Designing a minibinder against a YagK/YfjJ domain protein

A leucine on a short loop marks this site on the YagK/YfjJ domain-containing protein from Shewanella. Beside it, helices present further hydrophobic side chains, bordered by aspartates.

Target sequence: MNTMIDQLLTALDHYSKILLVRFDLHVYTETPNNSLISKYRKTLLRYLDKHYQSKVWFFWVREQTPRSDKAHYHCFILLNGHKAKSGWGAFQQVQKACYMYPDTSARLPESASYKVERKGLKGLDSAILRISYLAKNYSKELTPNKVKRFQTSSSRA

Starting binder, 89 residues: GFKEFLLFLAEDIAAGRGSMARSLGLVLYAQFPEPFDRLMAIVEDPGFSPAEEEEILDEFARALRANKHHRLYRELAAEYMEEYRRRAQ

The two are predicted to dock like this:
């Protein structure tokens, strides 16, 4: 929760309008660590930064159950809301990045995009609620202590 | 500054007034859970002296000024106070 809120605040500190885009990333091979999503992240950030010509933030949280070897990542992207008006353009870049990693696929969940503005704090409540589900949905008993559960990153440091 | 913002915000939250107050309350609780709980106590509990209330407000204001997001918090506080004063007319 705190880390995800901090990421949203960092983006709002940088741009007065932010578009938050949620997506899920599935990895179909056994992945006991996060090396694949680390590579995927670098590719995605490069694609999004080139496409939107502005700073982009990417966050992932790993979900793993005791009866599944496959990794499922809940992700969100934060985009300059002056450049990005819908989640569909961002999702095209997400899918393009999946093409580079054959064992991955991405899905756009329902209610995937959220506009957030400093002015009047428009949309902040809805965005916070949406990202709070990511913190709630992970079993602490199933998360390996030595495996990173989440990562924040951005395209321009 | 921040002390006026914090006090008025806490009052709005306690009274259930407005989505802006709720949004800021969620942010401040997530980033400053202990100071936020103390802040809400001064508007919900009649047992605080004026000196105790002032110290709680001072401590939280200092935490906001020291935070890496201090510029953002100043802007958000200004947005809130503008809306608050409009409602209080």
């Amino acid at each position: 929760m705190n880390t995800m809120i901090d990421q949203l605040l960092t983006a709002l500190d940088h741009y007065s309008k932010i578009l938050l885009v949620r997506f899920d990333l599935h990895v179909y091979t056994e992945t006991p660590n996060n090396s694949l999503i680390s590579k995927y992240r670098k590719t995605l950030l490069r694609y999004l930064d080139k496409h939107y010509q502005s700073k982009v933030w990417f966050f992932w949280v790993r979900e793993q159950t005791p009866r599944s070897d496959k990794a499922h990542y809940h992700c969100f992207i934060l985009l300059n809301g002056h450049k990005a008006k819908s989640g569909w353009g961002a999702f095209q870049q997400v899918q393009k990045a999946c093409y580079m990693y054959p064992d991955t696929s991405a899905r756009l969940p329902e209610s995937a995009s959220y506009k957030v503005e400093r002015k009047g704090l428009k949309g902040l409540d809805s965005a916070i609620l949406r990202i709070s589900y990511l913190a709630k949905n992970y079993s602490k008993e199933l998360t390996p202590n030595k495996v990173k559960r989440f990562q924040t990153s951005s395209s321009r440091a | 500054g921040f002390k006026e913002f914090l006090l008025f915000l806490a009052e709005d939250i306690a009274a259930g007034r407005g989505s802006m107050a709720r949004s800021l309350g969620l942010v401040l609780y997530a980033q400053f859970p202990e100071p936020f709980d103390r802040l809400m106590a001064i508007v919900e509990d009649p047992g605080f002296s004026p000196a105790e209330e002032e110290e709680i407000l001072d401590e939280f204001a200092r935490a906001l000024r020291a935070n890496k997001h201090h510029r953002l918090y100043r802007e958000l506080a200004a947005e809130y106070m503008e809306e608050y004063r409009r409602r209080a007319q």

That leucine is target L121. The binder meets the site mainly through helices 2 and 5. Each round alters the baseline, the best design so far, and residues belong to the binder unless marked as the target's. All structures and effects on binding are computed, and none has been measured.

Round 1. Computed for L76P: much weaker binding. L76, in helix 5, packs against target L121, but the variant yields no reliable pose. Proline lacks a backbone NH and probably distorts the helix, besides shortening the side chain.

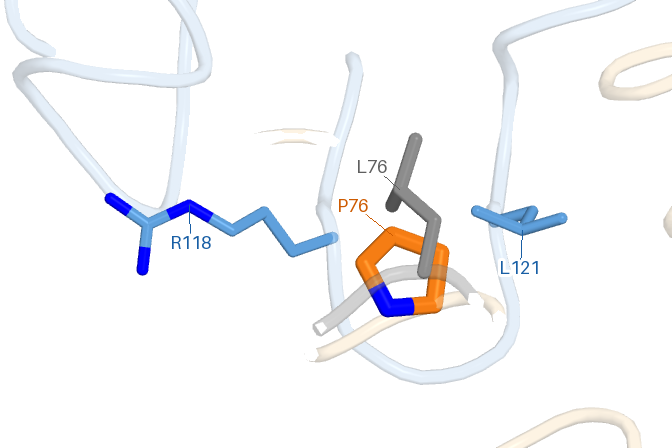
L76P laid onto the earlier pose near target R118 and L121, with the old side chain gray, the new one orange and target residues blue. These views use one predicted model apiece and draw its polar contacts as dashes; a bond that most other predictions lack is treated as absent in the text.

Round 2. The binder with M20I and Q31Y is predicted to fall far short of the baseline. In helix 2, M20 contacts target L121, while Q31 hydrogen-bonds to target N2 and lies against target I5 and L9. The variant cannot be placed with confidence, so either branching at 20 or bulk at 31 could be responsible.

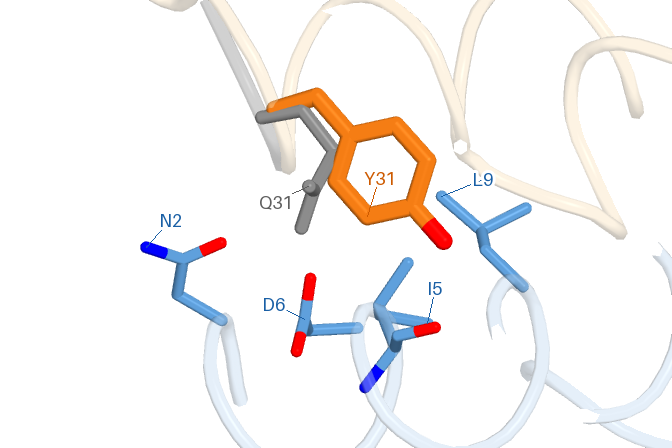
Q31Y laid onto the earlier pose near target N2, I5, D6 and L9.

Round 3. With L76I and E79L in place, modeled binding is far worse, and the pose is uncertain. E79, in helix 5, rests on target K119 and hydrogen-bonds to the backbone of target G120. Leucine's side chain cannot make that bond, and isoleucine may fit target L121 less well.

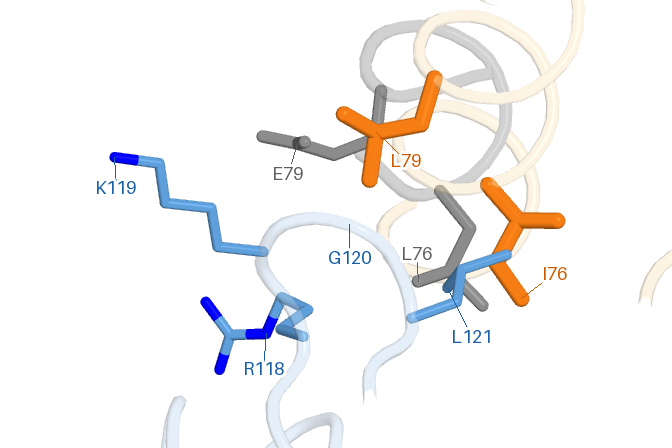
E79L and L76I with target R118, K119, G120 and L121.

Round 4. I13V with M20F, against the baseline: stronger predicted binding. F20 keeps the contact with target L121 and adds target G120, where the absence of a side chain can let a ring lie close. Position 13, in helix 1, has no steady contact before or after, making F20 the likelier cause, though it is not tested alone. Nearby, H69 gains a hydrogen bond to target D13, while E75 loses its salt bridge to target R118. Both substitutions carry forward.

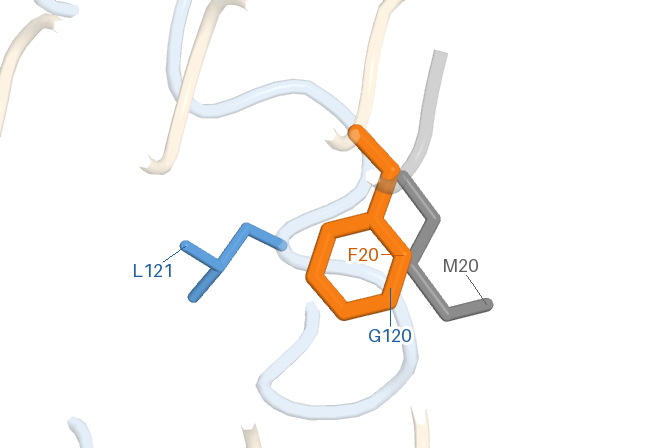
M20F with target G120 and L121.

Round 5. Computed for R22K: essentially unchanged binding. R22, in helix 2, forms a salt bridge with target D125, which the shorter lysine only grazes. S23 also loses its hydrogen bond to that aspartate's backbone. Neither bond seems essential, and the baseline keeps R22.

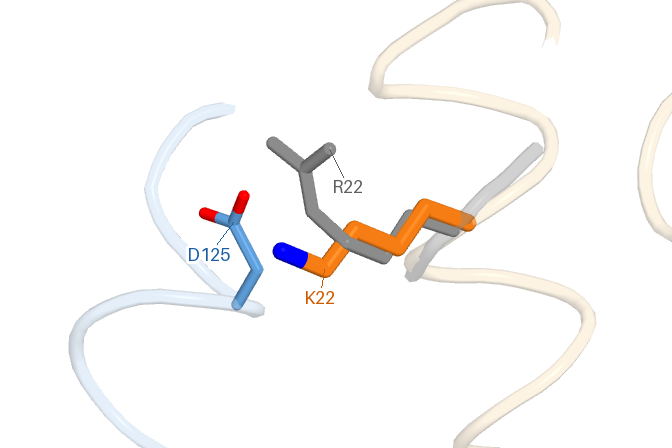
R22K with target D125.

Round 6. The binder with E75W and L76Y is predicted to underperform the baseline badly. In helix 5, E75 only brushes target R118, whereas W75 lies against target R118 and K119. Y76 retains target L121 and adds target R118. The added contacts do not explain the loss, though two large rings may be awkward beside this loop.

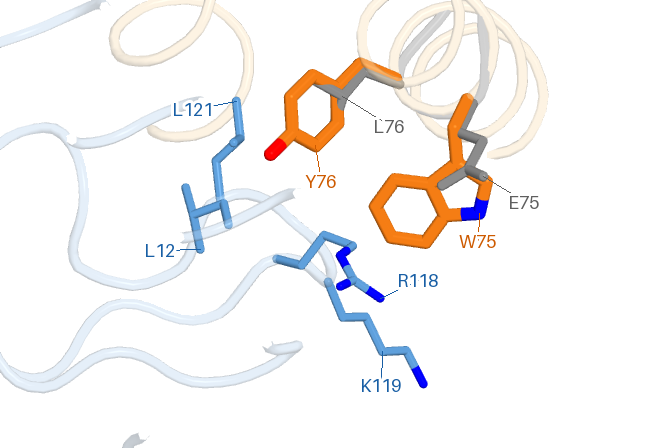
L76Y and E75W with target L12, R118, K119 and L121, the old binder laid onto the new pose.

Round 7. With Y29W and A30L in place, the target is predicted to be engaged about as well as before. Both larger helix 2 side chains reach target L142, and L30 adds target I128 to alanine's contact with target I5. S23 loses contact with target L124 and its backbone hydrogen bond to target D125, perhaps offsetting the gain. The baseline stands.

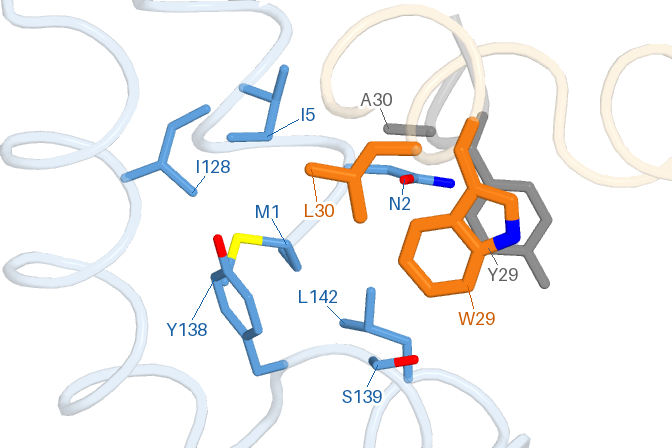
A30L and Y29W with target M1, N2, I5, I128, Y138, S139 and L142.

Round 8. F20N, Q31W, E75D and E79T, against the baseline: far weaker predicted binding, with no dependable pose. The set removes the ring on target G120 and L121, replaces the hydrogen-bond partner of target N2, and shortens the side chains facing target R118 and K119. No single substitution can be blamed.

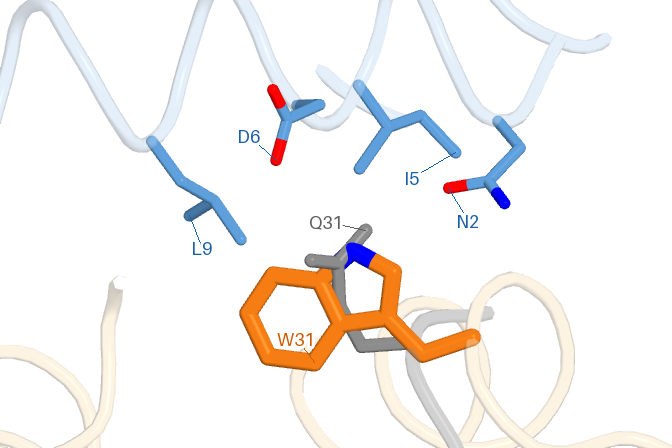
Q31W with target N2, I5, D6 and L9.

Round 9. Computed for R22E: binding about level with the baseline. Reversing the charge ends the steady contact with target D125. The pose shifts, S23 loses contacts, and E75 regains its salt bridge to target R118. As in round 5, the salt bridge at 22 appears dispensable, and the substitution is not adopted.

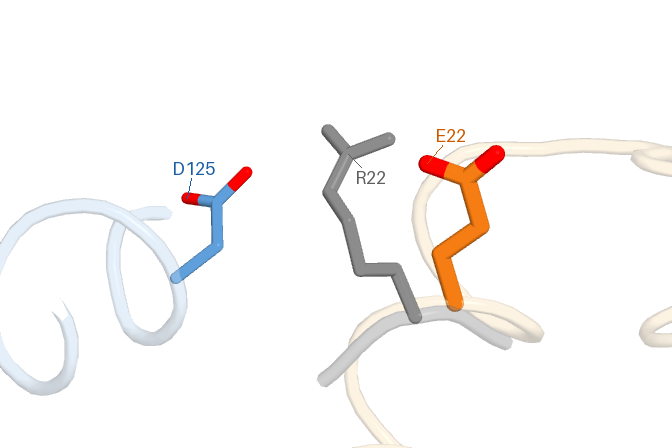
R22E with target D125.

Round 10. The binder with F48R is predicted to outbind the baseline. Neither side chain at this loop position makes steady contact with the target. The pose shifts, bringing V13 and F36 against target F150, and Y29 against target K146. The effect is presumably indirect, and the contacts do not show how it arises. R48 joins the baseline.

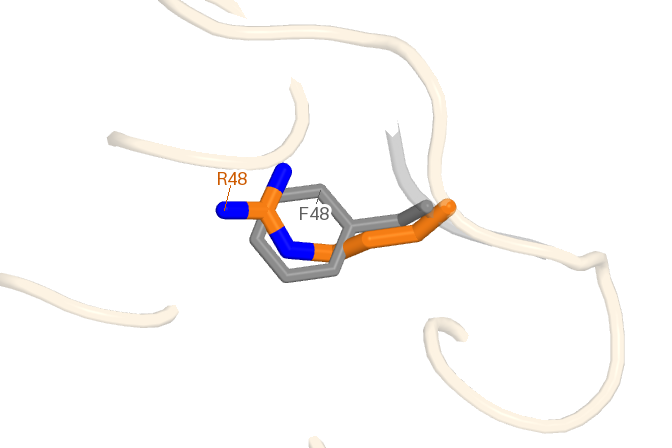
F48R, the old binder laid onto the new pose, with no target residue close enough to draw.

Round 11. With F2W in place, modeled binding matches the baseline. This helix 1 position has no steady target contact with either ring, so the extra bulk seems to offer nothing. F2 stays.

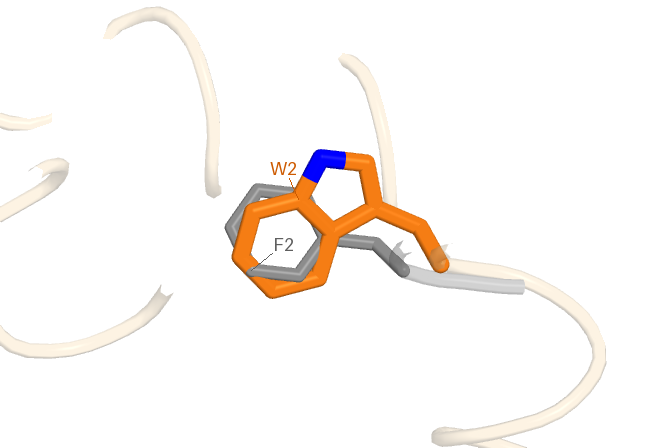
F2W, with no target residue close enough to draw.

Round 12. E79P against the baseline: much weaker predicted binding, and no trustworthy pose. Proline cannot reproduce the glutamate's hydrogen bond to target G120 and may also bend helix 5. Leucine and threonine here accompanied large losses too, suggesting that the long polar side chain matters.

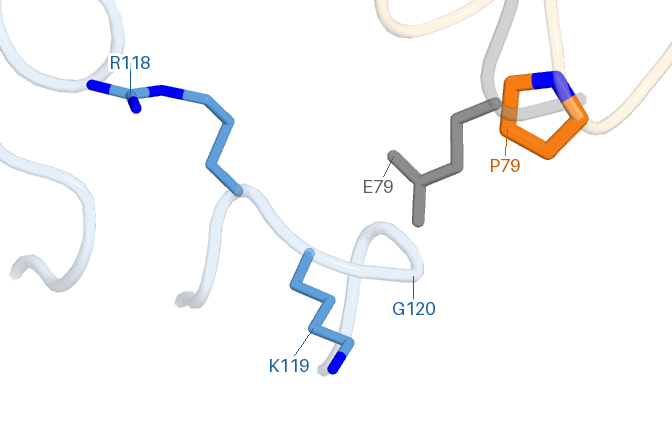
E79P with target R118, K119 and G120.

Round 13. Computed for L24M, Q31L, E53R and H70R: tighter binding. M24, in helix 2, keeps the contact with target L121. L31 gives up the hydrogen bond to target N2 but packs against it and target I5, plausibly suiting this partly hydrophobic patch. Positions 53 and 70, in helices 4 and 5, remain without steady contacts. Y73 returns to target L9, while the contacts gained in round 10 disappear. All four carry forward, with the credit undivided.

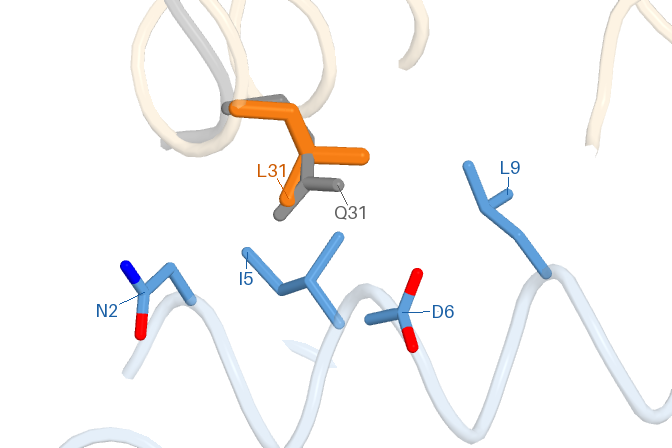
Q31L with target N2, I5, D6 and L9.

Round 14. The binder with F20W and L26E is predicted to trail the baseline by a wide margin. W20 touches target G120 and L121 just as phenylalanine does. In helix 2, L26 lies against target D125 and I128, but E26 hardly reaches the isoleucine. Repulsion from the aspartate is a plausible cause, although the larger ring may contribute.

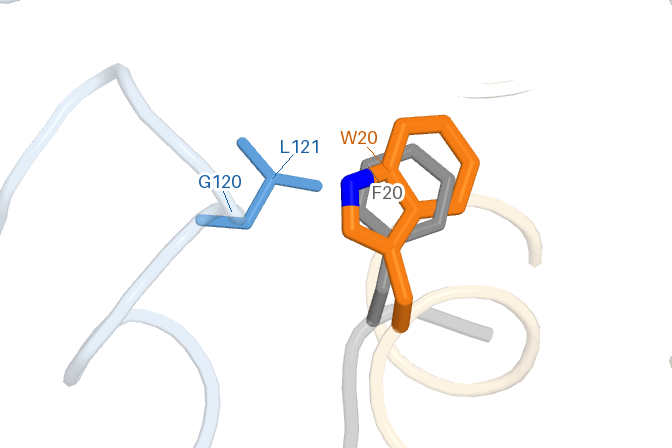
F20W with target G120 and L121.

Round 15. With S23V and L26K in place, predicted binding holds about steady. V23 still contacts target L121 and L124, and packs against target D125 instead of hydrogen-bonding to its backbone. K26 trades hydrophobic contact for a salt bridge to that aspartate, which may explain why it seems better tolerated than glutamate. Neither is retained.

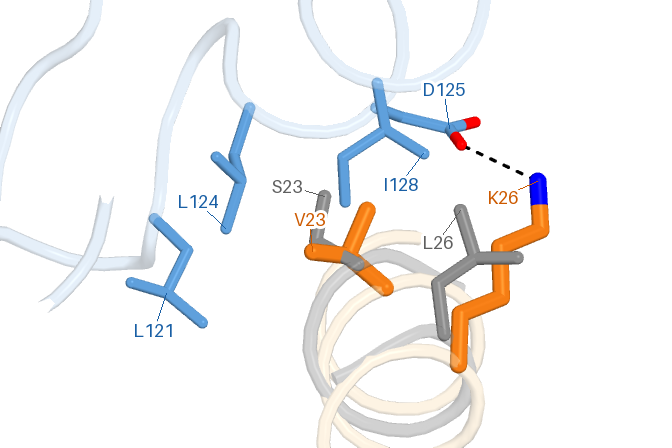
S23V and L26K with target L121, L124, D125 and I128.

Round 16. L31F with L76M, against the baseline: far weaker predicted binding. F31 adds target D6 and L9 to leucine's contacts, and M76 still meets target L121. However, H69 loses its hydrogen bond to target D13, and Y73 leaves target L9. The ring may crowd this region, consistent with rounds 2 and 8, but M76 could equally be responsible.

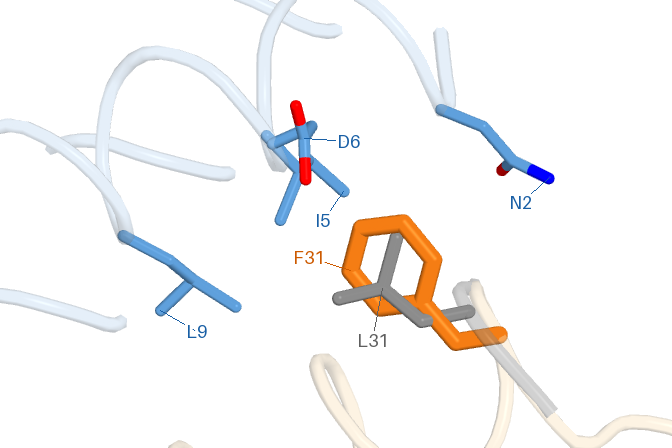
L31F with target N2, I5, D6 and L9.

Round 17. Computed for M24F and V27W: much weaker binding. F24 stays on target L121, while W27, in helix 2, spreads from valine's contact with target L9 onto target L121 and L124. The pose shifts, L72 and Y73 leave target L9, and H69 loses its bond to target D13. The added bulk probably pushes helix 5 away.

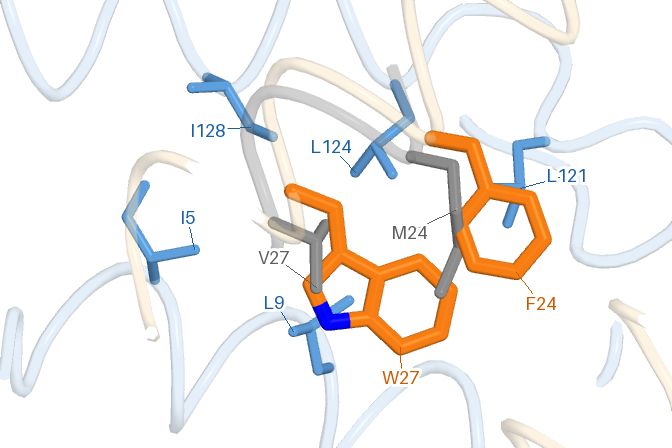
V27W and M24F with target I5, L9, L121, L124 and I128.

Round 18. The binder with K68R is predicted to underperform the baseline. At this loop position, arginine keeps lysine's salt bridge to target D6 and adds a hydrogen bond to target T10. Meanwhile E79 loses its bond to the backbone of target G120, which may outweigh the local gain. K68 stays.

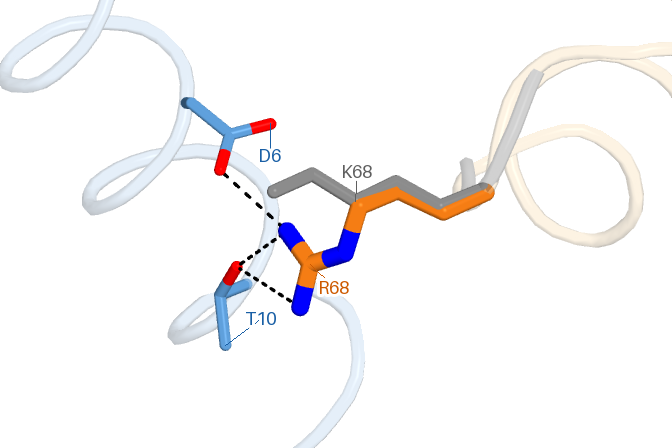
K68R with target D6 and T10, the old binder laid onto the new pose.

The best design is the one from round 13, carrying I13V, M20F, L24M, Q31L, F48R, E53R and H70R. Its modeled interface is confident, and it is predicted to bind far better than the start.

Final sequence: GFKEFLLFLAEDVAAGRGSFARSMGLVLYALFPEPFDRLMAIVEDPGRSPAEREEILDEFARALRANKHRRLYRELAAEYMEEYRRRAQ

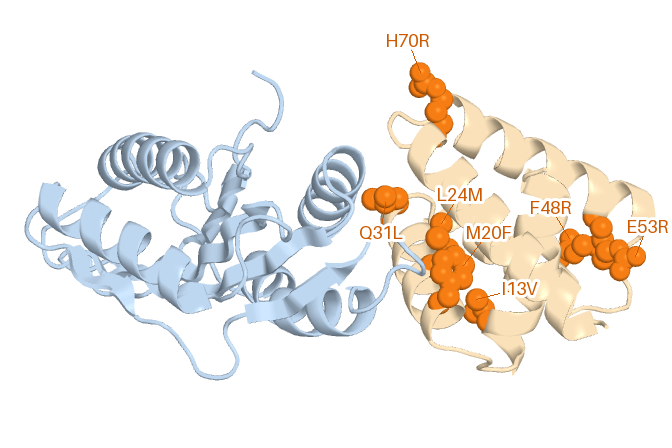
The final complex, with the target pale blue, the binder pale orange and side chains that differ from the start as orange spheres.

The predictions favor closely fitted hydrophobic side chains around two target leucines. F20, M24 and L76 surround target L121, while V27, L72 and Y73 cover target L9, with L31 nearby on target N2 and I5. Every variant that replaces L76 fares far worse, although only proline is tried alone.

At the rim, the models favor glutamate at 79 for the backbone of target G120, lysine at 68 for target D6, and H69 bonding to target D6 and D13. The side facing target D125 is more forgiving: position 22 accepts either charge, and valine at 23 is tolerated together with lysine at 26.

The predictions argue against proline in helix 5 and, less firmly because the substitutions come in combinations, against an acid at 26 or aromatic rings at 24, 27, 31, 75 and 76. Extra contacts alone are a poor guide, since a side chain that touches more of the target can cost its neighbors their fit.